# Mutations at the interface between a minibinder and molybdopterin molybdotransferase

An arginine projects from a helix of the target, molybdopterin molybdotransferase from Panagrolaimus, offering both a positive charge and a long side chain to pack against. The site around it combines helical surfaces with charged strand residues, and a 71-residue minibinder meets it with its second and third helices. Nothing here is measured experimentally: structures and binding effects alike are computational predictions.

Target sequence: MSEKLLMLVGIITISTSKVKDPESDVSGPTLETLFSESKVLKDVKIYRRDIINDQMQRIVAHLESFATNGCDVVITTGGTGFAPDDVTPEATRKVIQRECNGIVQALINRSLAATPMAALTRLVAGIRDHTLIINLPGSPKACKECFEVLEPILNHAVDLLKNAKTDIAQVHSEIQMEGSIEEVQ

Starting binder sequence: SLAEEIEEKYEELLNAKTSEEAQDTYRELMKLLKKAAKEDPAYKEFADEVTEIFDEIEDKLIKRDMEEKRQ

This is the structural model for those sequences.
Amino acid sequence: MSEKLLMLVGIITISTSKVKDPESDVSGPTLETLFSESKVLKDVKIYRRDIINDQMQRIVAHLESFATNGCDVVITTGGTGFAPDDVTPEATRKVIQRECNGIVQALINRSLAATPMAALTRLVAGIRDHTLIINLPGSPKACKECFEVLEPILNHAVDLLKNAKTDIAQVHSEIQMEGSIEEVQ
Amino acid sequence: SLAEEIEEKYEELLNAKTSEEAQDTYRELMKLLKKAAKEDPAYKEFADEVTEIFDEIEDKLIKRDMEEKRQ
Repeated sequence: MSEKLLMLVGIITISTSKVKDPESDVSGPTLETLFSESKVLKDVKIYRRDIINDQMQRIVAHLESFATNGCDVVITTGGTGFAPDDVTPEATRKVIQRECNGIVQALINRSLAATPMAALTRLVAGIRDHTLIINLPGSPKACKECFEVLEPILNHAVDLLKNAKTDIAQVHSEIQMEGSIEEVQ
Repeated sequence: SLAEEIEEKYEELLNAKTSEEAQDTYRELMKLLKKAAKEDPAYKEFADEVTEIFDEIEDKLIKRDMEEKRQ
């Protein structure tokens, strides 16, 4: 507990209109501020804040890139409604290996307390190797509400994922006699 | 001048070596183009072209980055 835990956070705004007018993205900067200024989350560093359009292959590639570059948490905002181009949940499902249904339920419960329209959001949360990927709705208000849910749990969630990574690396080192580890991550 | 800044940032975008550079440069360039479009509407059409170019560059850089990390 005396050593600071670094939490590397990636933020991706998924919006074709905001790619064309990046200054209009309020949700991405809001999330960056919430993570960076949190008094609950330990030692947060923002890896990157990207803005990309609503294309399946683009979303998948960015999620995979953030995970491979060492993000502990990747947050998306946008692309979670009922429009035909709202494909963030489907793209996220292609990237994750294990679903985090409890996180999604907690997010939706919080958003429903604010408005019945939250029933119309489609969210996915899951794990890819040692990265937690979480979809959020596109509005800044919904992002703040969802952050209230995430803030008390993310330190522990990241600790659990890092402990699993350490355990796998230790086993591989013992088998391979201190060789380099090509991770099964 | 604004036009000179736009040309410089556009060249930076075309030569970006990483997705991070492309993303950062693109956001700066679009900010400049939005400002320029207030005085010359031709910059709005150029911004649309820049967006398409950015999409192509980003796809290439992301795929290359993933390929290099898997080797």

Binder helix 2 reaches the target's strand residues R48 to I51 and its patch from V19 to E23. Binder helix 3 follows the target helix from that arginine, R58, to N69. Each candidate mutates the best design so far and is compared with it.

## Helix 2 and the middle of helix 3

The first candidate changes Q to Y at position 23 and I to L at position 62. Binder Q23 rests against target D50 and hydrogen-bonds to the backbone of I51, while binder I62 lies on target A61 and H62. The candidate is far inferior by the score, and its placement on the target is uncertain. Tyrosine may be too bulky to reproduce the amide's hydrogen bond, but either mutation could be responsible.

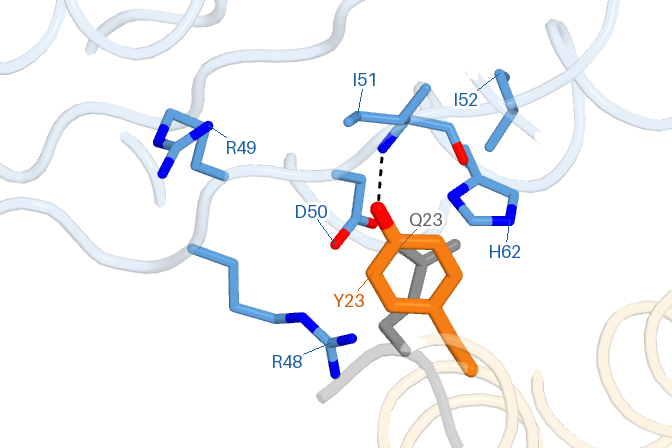
Q to Y at position 23, with the old side chain gray, the new one orange, and target residues including D50 and I51 blue. Here and below, any dashes link polar atoms that lie close in one sampled model; a bond that most other predictions lack is treated as absent in the text.

Q to L at position 23 comes next, with K to Y at position 31. The glutamine contacts target D50 and I51, and the lysine leans on target E23. This pair is expected to be a much weaker binder, with no reliable bound arrangement. Leucine's side chain cannot hydrogen-bond and tyrosine removes a positive charge beside a glutamate, so both plausibly contribute.

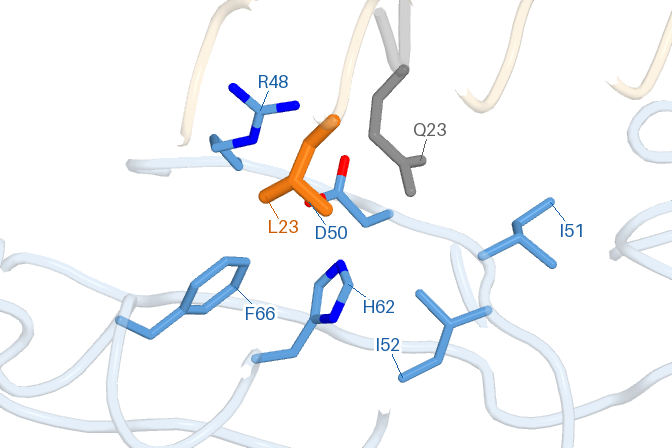
Q to L at position 23, near target R48, D50, I51 and I52.

Another candidate combines M to I at position 30 with I to F at position 62. Binder M30 touches target P22, and binder I62 covers target A61 and H62. The result is a poorer predicted binder whose contacts cannot be assigned with confidence. Branched isoleucine may fit the proline less well than flexible methionine, or the phenyl ring may crowd the target helix.

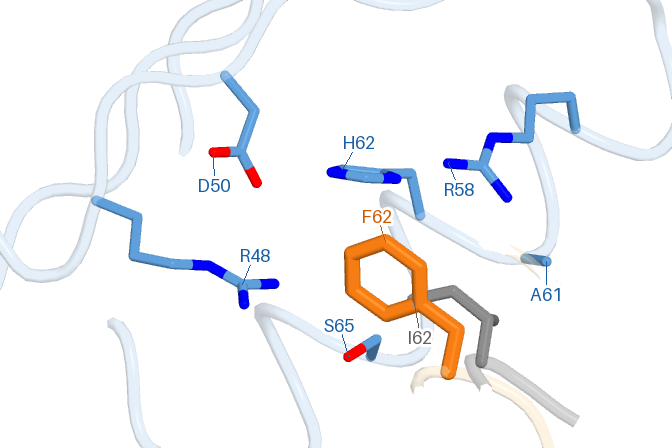
I to F at position 62, beside target A61, H62 and S65.

Q to K at position 23 and K to N at position 31 replace the binder residues that meet target D50 and I51, and target E23, respectively. Together they are predicted to destabilize the complex greatly, and no dependable pose emerges. Although lysine could pair with target D50, that attraction may not make up for losing the glutamine's amide and the long side chain at position 31.

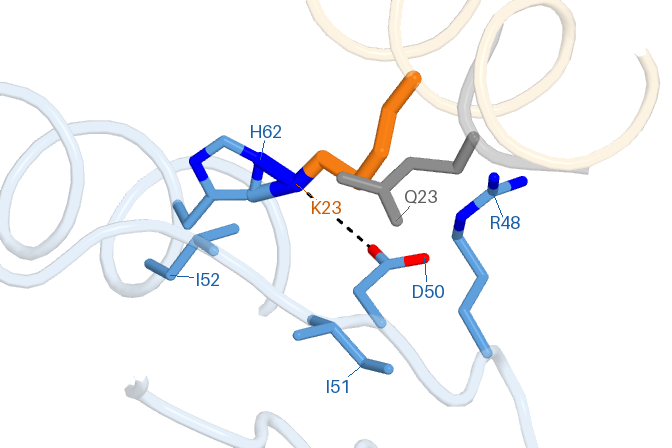
Q to K at position 23, with target R48, D50 and I51.

K to E at position 35 reverses the charge of a helix 2 residue that has no lasting contact with the target. The candidate is about equal by the score and is not retained. The glutamate also stays clear of the target, which probably explains the tolerance, although binder K69 loses its hydrogen bond to target N69.

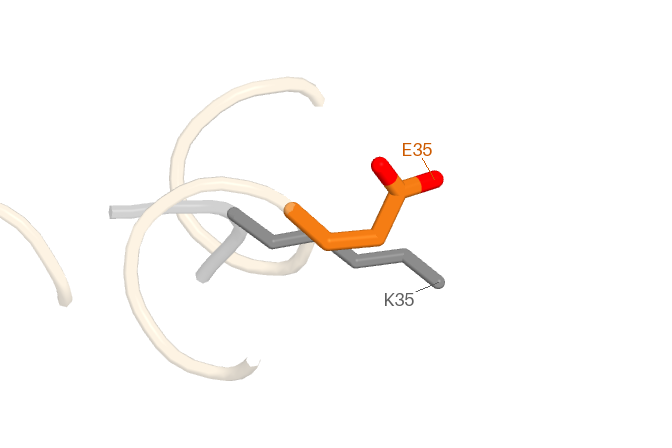
K to E at position 35, with no target residue close enough to draw.

Q to N at position 23 shortens by one carbon the side chain that meets target D50 and the I51 backbone. This candidate is expected to be a weaker binder, and its binding geometry is unresolved. Because the amide is preserved and nothing else is mutated, the result suggests that glutamine's reach matters. The starting design remains the best design so far.

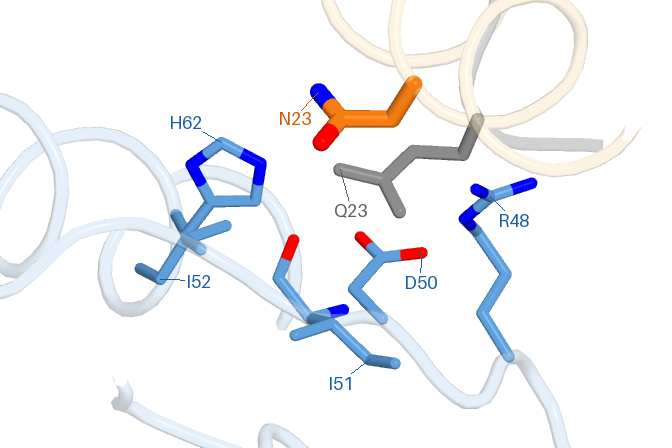
Q to N at position 23, alongside target D50, I51 and I52.

## Around target R58 and the V19 to E23 patch

D to N at position 55 neutralizes a helix 3 residue. The aspartate hydrogen-bonds to target N53 and engages target R58 through packing, a salt bridge and a backbone hydrogen bond. The mutation is predicted to stabilize the complex, and this candidate becomes the best design so far. Binder N55 keeps only the packing against R58, so the contacts do not explain the gain. One possibility is that a neutral amide costs less to shield from water than a carboxylate.

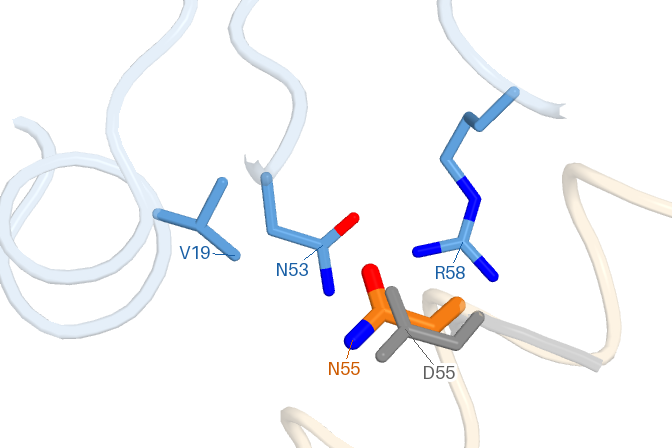
D to N at position 55, with target V19, N53 and R58.

With N55 in place, the next candidate changes K to D at position 34 and T to A at position 51. Binder K34 forms salt bridges with target D21 and E23, while binder T51 only grazes target V19 and K20. The candidate is inferior by the score. The new aspartate sits near both target carboxylates, the alanine makes no persistent contact, and binder E58 stops packing against target H62. Exchanging attraction for repulsion is the likeliest cause, although it is not tested alone.

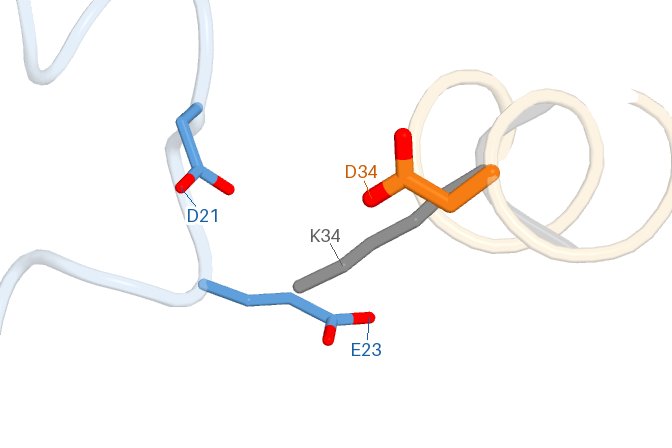
K to D at position 34, facing target D21 and E23.

R to E at position 27 is paired with D to G at position 59. Binder R27 lies against target P22 and hydrogen-bonds to the backbone of R49, despite the two arginines' like charges; binder D59 forms a salt bridge with target R58. A much poorer predicted binder results, without a trustworthy pose. Glutamate cannot donate hydrogen bonds as arginine does, and glycine may loosen helix 3 as well as removing a charge pair.

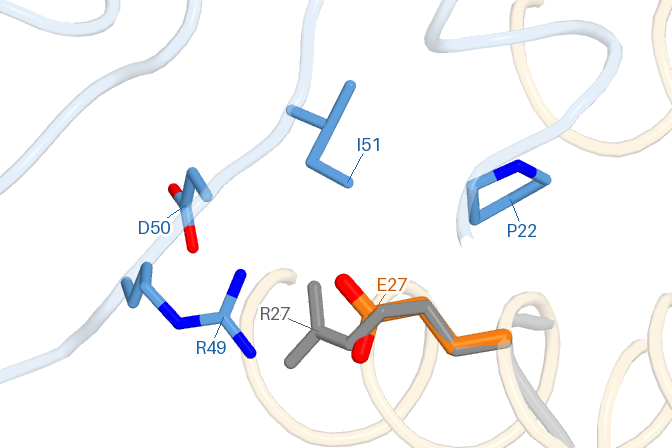
R to E at position 27, overlaid on the earlier design's pose near target P22 and R49.

## Target R48 and the surface around H62

S to N at position 19 and F to L at position 54 alter both contacting helices. The serine hydrogen-bonds to target R48, and the phenylalanine rests on target V19. By the score, this candidate is far inferior, and the model cannot place it securely. A displaced hydrogen-bonding group or reduced hydrophobic coverage could account for the loss.

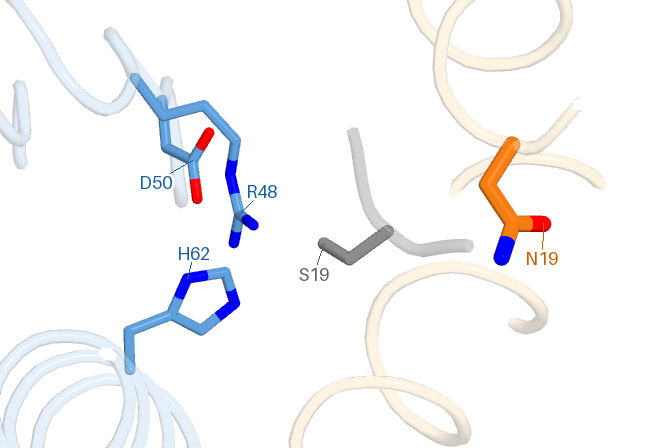
S to N at position 19, overlaid on the earlier design's pose with target R48, D50 and H62.

Two neighbours change next: E to S at position 58 and D to E at position 59. Binder E58 touches target H62 and lies near the like charge of D50, while binder D59 pairs with target R58. The candidate is expected to be a far weaker binder, and its contacts are uncertain. Serine may be too small to engage this surface, outweighing any relief from repulsion, or the longer acid at position 59 may fit poorly.

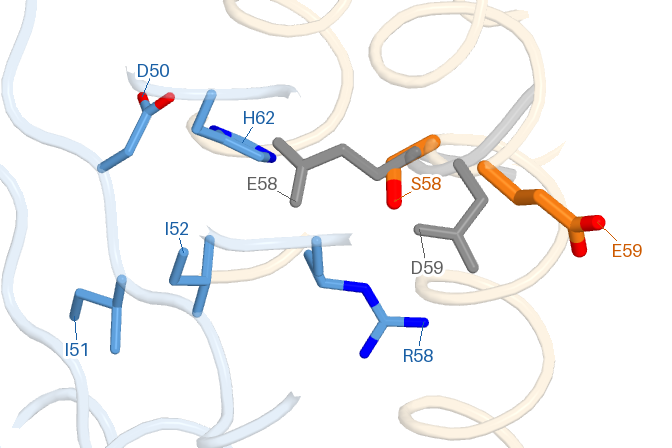
E to S at position 58 and D to E at position 59, overlaid on the earlier design's pose near target D50, R58 and H62.

E to L at position 20 replaces a glutamate that packs against target R48. The mutation is predicted to destabilize the complex. Leucine still lies against R48, and binder I62 gains contact with target S65. Since packing persists, the loss may reflect the value of a negative charge near the arginine, even without a salt bridge.

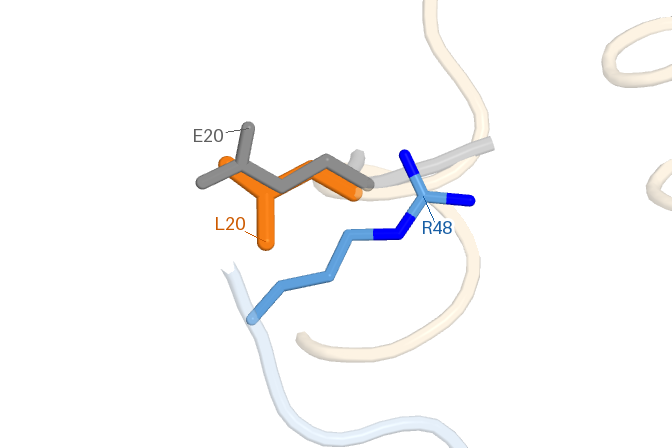
E to L at position 20, next to target R48.

## The target helix from R58 to N69

I to Y at position 62 puts an aromatic ring where isoleucine meets target A61 and H62. This single mutation gives a much poorer predicted binder with no well-defined pose. Together with the earlier phenylalanine candidate, it suggests that the helices approach too closely here to accommodate a large ring.

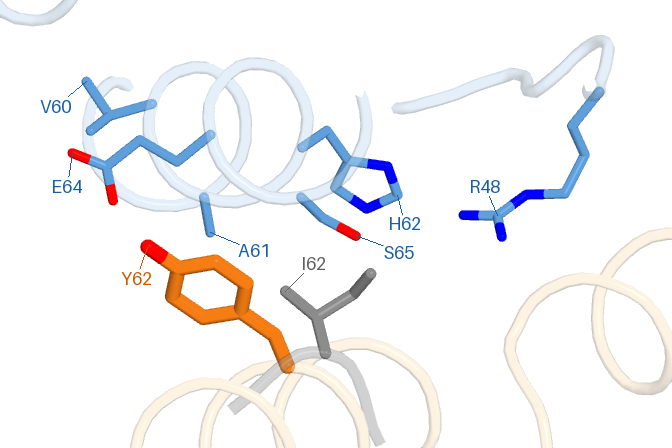
I to Y at position 62, overlaid on the earlier design's pose beside target A61, H62 and S65.

Q to E at position 23 accompanies M to V at position 66. Binder Q23 contacts target D50 and the I51 backbone, and binder M66 spreads across target E64, S65 and T68. The pair is predicted to destabilize the complex severely, leaving its geometry in doubt. Glutamate would lose the amide donor and bring a negative charge toward D50, while valine has less reach and suits helices less well than methionine. Their effects cannot be separated.

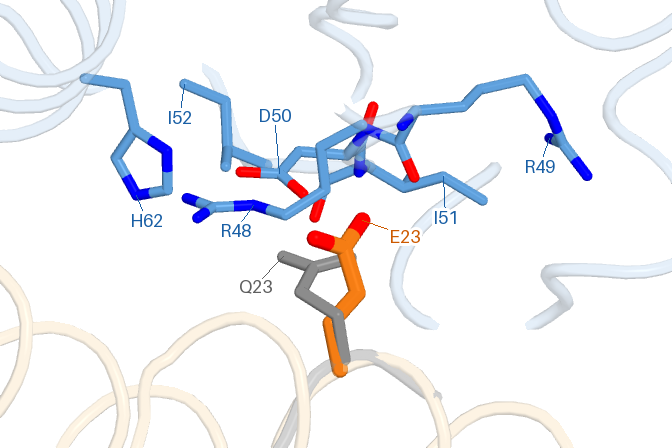
Q to E at position 23, overlaid on the earlier design's pose with target R48, D50 and I51.

K to L at position 63 replaces a lysine that makes no consistent target contact. The candidate is superior by the score, so L63 joins N55 in the best design so far. The leucine only brushes target A61, but binder E58 gains a salt bridge with target R48 and binder I62 reaches target S65. Meanwhile, binder R27 loses its packing on target P22, and binder R70 nears the like-charged target R128. The benefit may be indirect, with helix-favoring leucine adjusting how helix 3 sits.

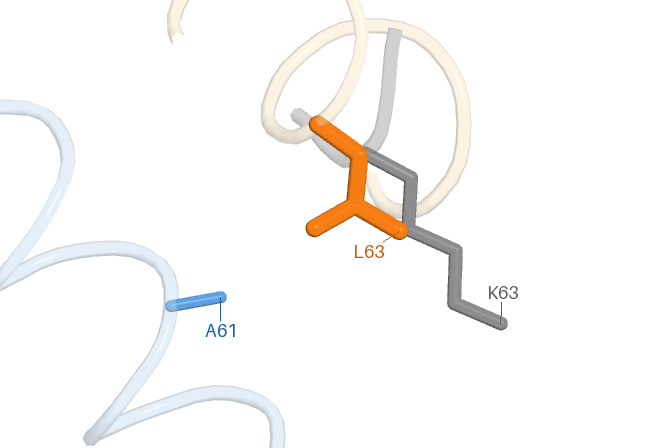
K to L at position 63, near target A61.

The following candidate changes E to D at position 58 and M to L at position 66. At this stage, binder E58 pairs with target R48, hydrogen-bonds to H62 and lies near the like charge of D50; binder M66 touches target E64 and S65. The candidate is expected to be a stronger binder, and both mutations are carried forward.

Binder D58 keeps the bond to target H62 and now packs and forms a salt bridge with target R58, which binder D59 no longer pairs with. Binder L66 adds target A61 to the methionine's contacts. Elsewhere, binder N55 gains a hydrogen bond to target R58, and binder T51 and F54 settle against target K20 and V19, respectively. The shorter acid may escape repulsion from D50, and leucine may fit the helix more snugly, but neither mutation is tested alone.

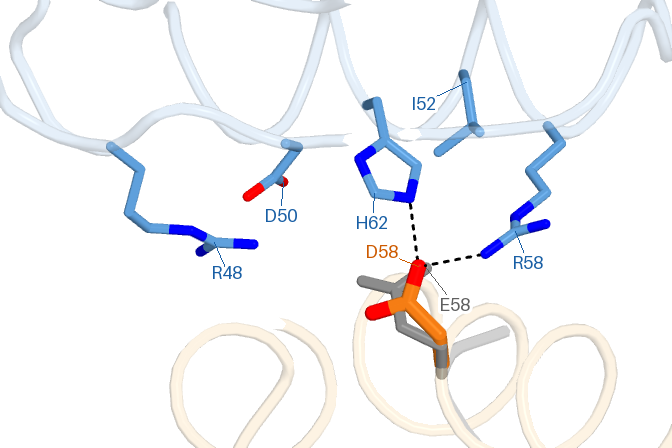
E to D at position 58, among target R48, D50, R58 and H62.

## Binder helices 1 and 3

A to P at position 3 alters a helix 1 residue with no regular target contact. Predicted binding is essentially unchanged, and the mutation is not kept. Proline makes no steady contact either, and is probably tolerated because it lies near the start of the helix, where its missing backbone hydrogen-bond donor matters little.

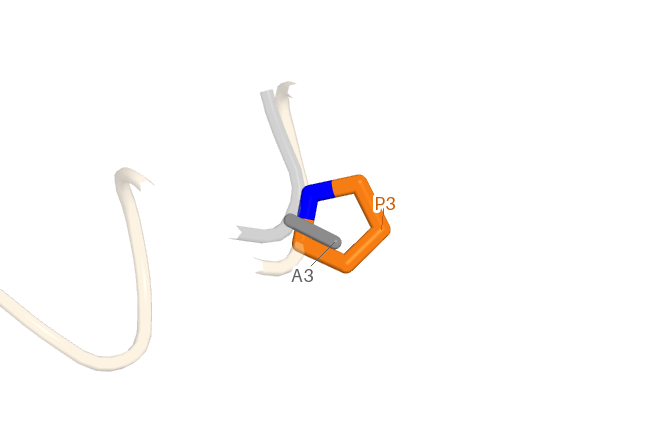
A to P at position 3, with no target residue near enough to show.

R to Q at position 64 removes a charge from a helix 3 residue that has no sustained contact with the target. The candidate is about level by the score, so the best design so far stands. Glutamine also finds no partner, suggesting that this position contributes little to the interface.

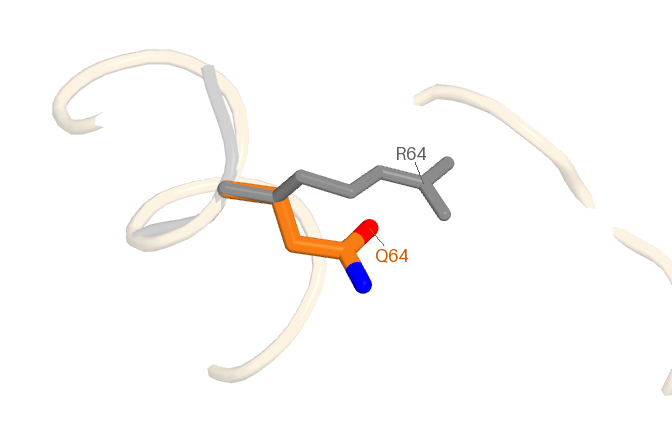
R to Q at position 64, with no target residue within drawing range.

## The complete interface

The best design overall carries D to N at position 55, E to D at position 58, K to L at position 63 and M to L at position 66. It is a far better predicted binder than the starting design, and its interface is modelled with confidence.

Final binder sequence: SLAEEIEEKYEELLNAKTSEEAQDTYRELMKLLKKAAKEDPAYKEFADEVTEIFNEIDDKLILRDLEEKRQ

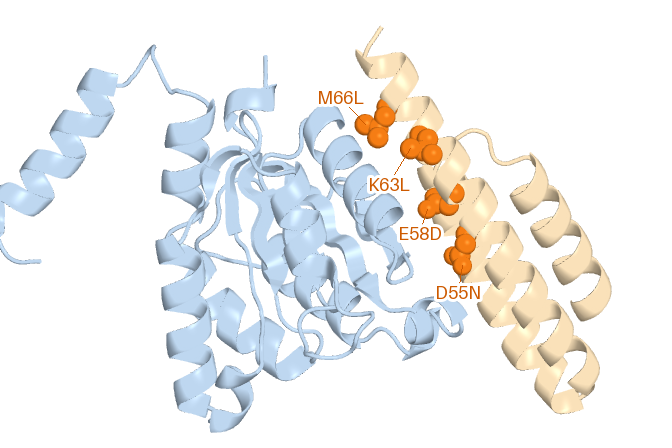
The final complex, with the target pale blue, the binder pale orange and the side chains that differ from the start as orange spheres.

On binder helix 2, the predictions favor glutamine at position 23, long enough to hydrogen-bond to the target's I51 backbone, and glutamate at position 20 beside target R48. Paired mutations give more tentative support to keeping binder S19 for target R48, R27 for the target's R49 backbone, M30 against target P22, and lysines at positions 31 and 34 toward the acidic patch of target D21 and E23.

On binder helix 3, they favor a neutral amide at position 55 and a short acid at position 58 around target R58, followed by aliphatic residues near target A61: isoleucine at position 62 and leucines at positions 63 and 66. The choices at 58 and 66 are supported only as a pair. Binder F54 covers target V19, while binder D65, K69 and R70 supply polar contacts along target E64 to N69. The predictions argue against aromatic rings at position 62, a shorter amide at position 23, leucine at position 20 and, less directly, an acid facing target D21 and E23.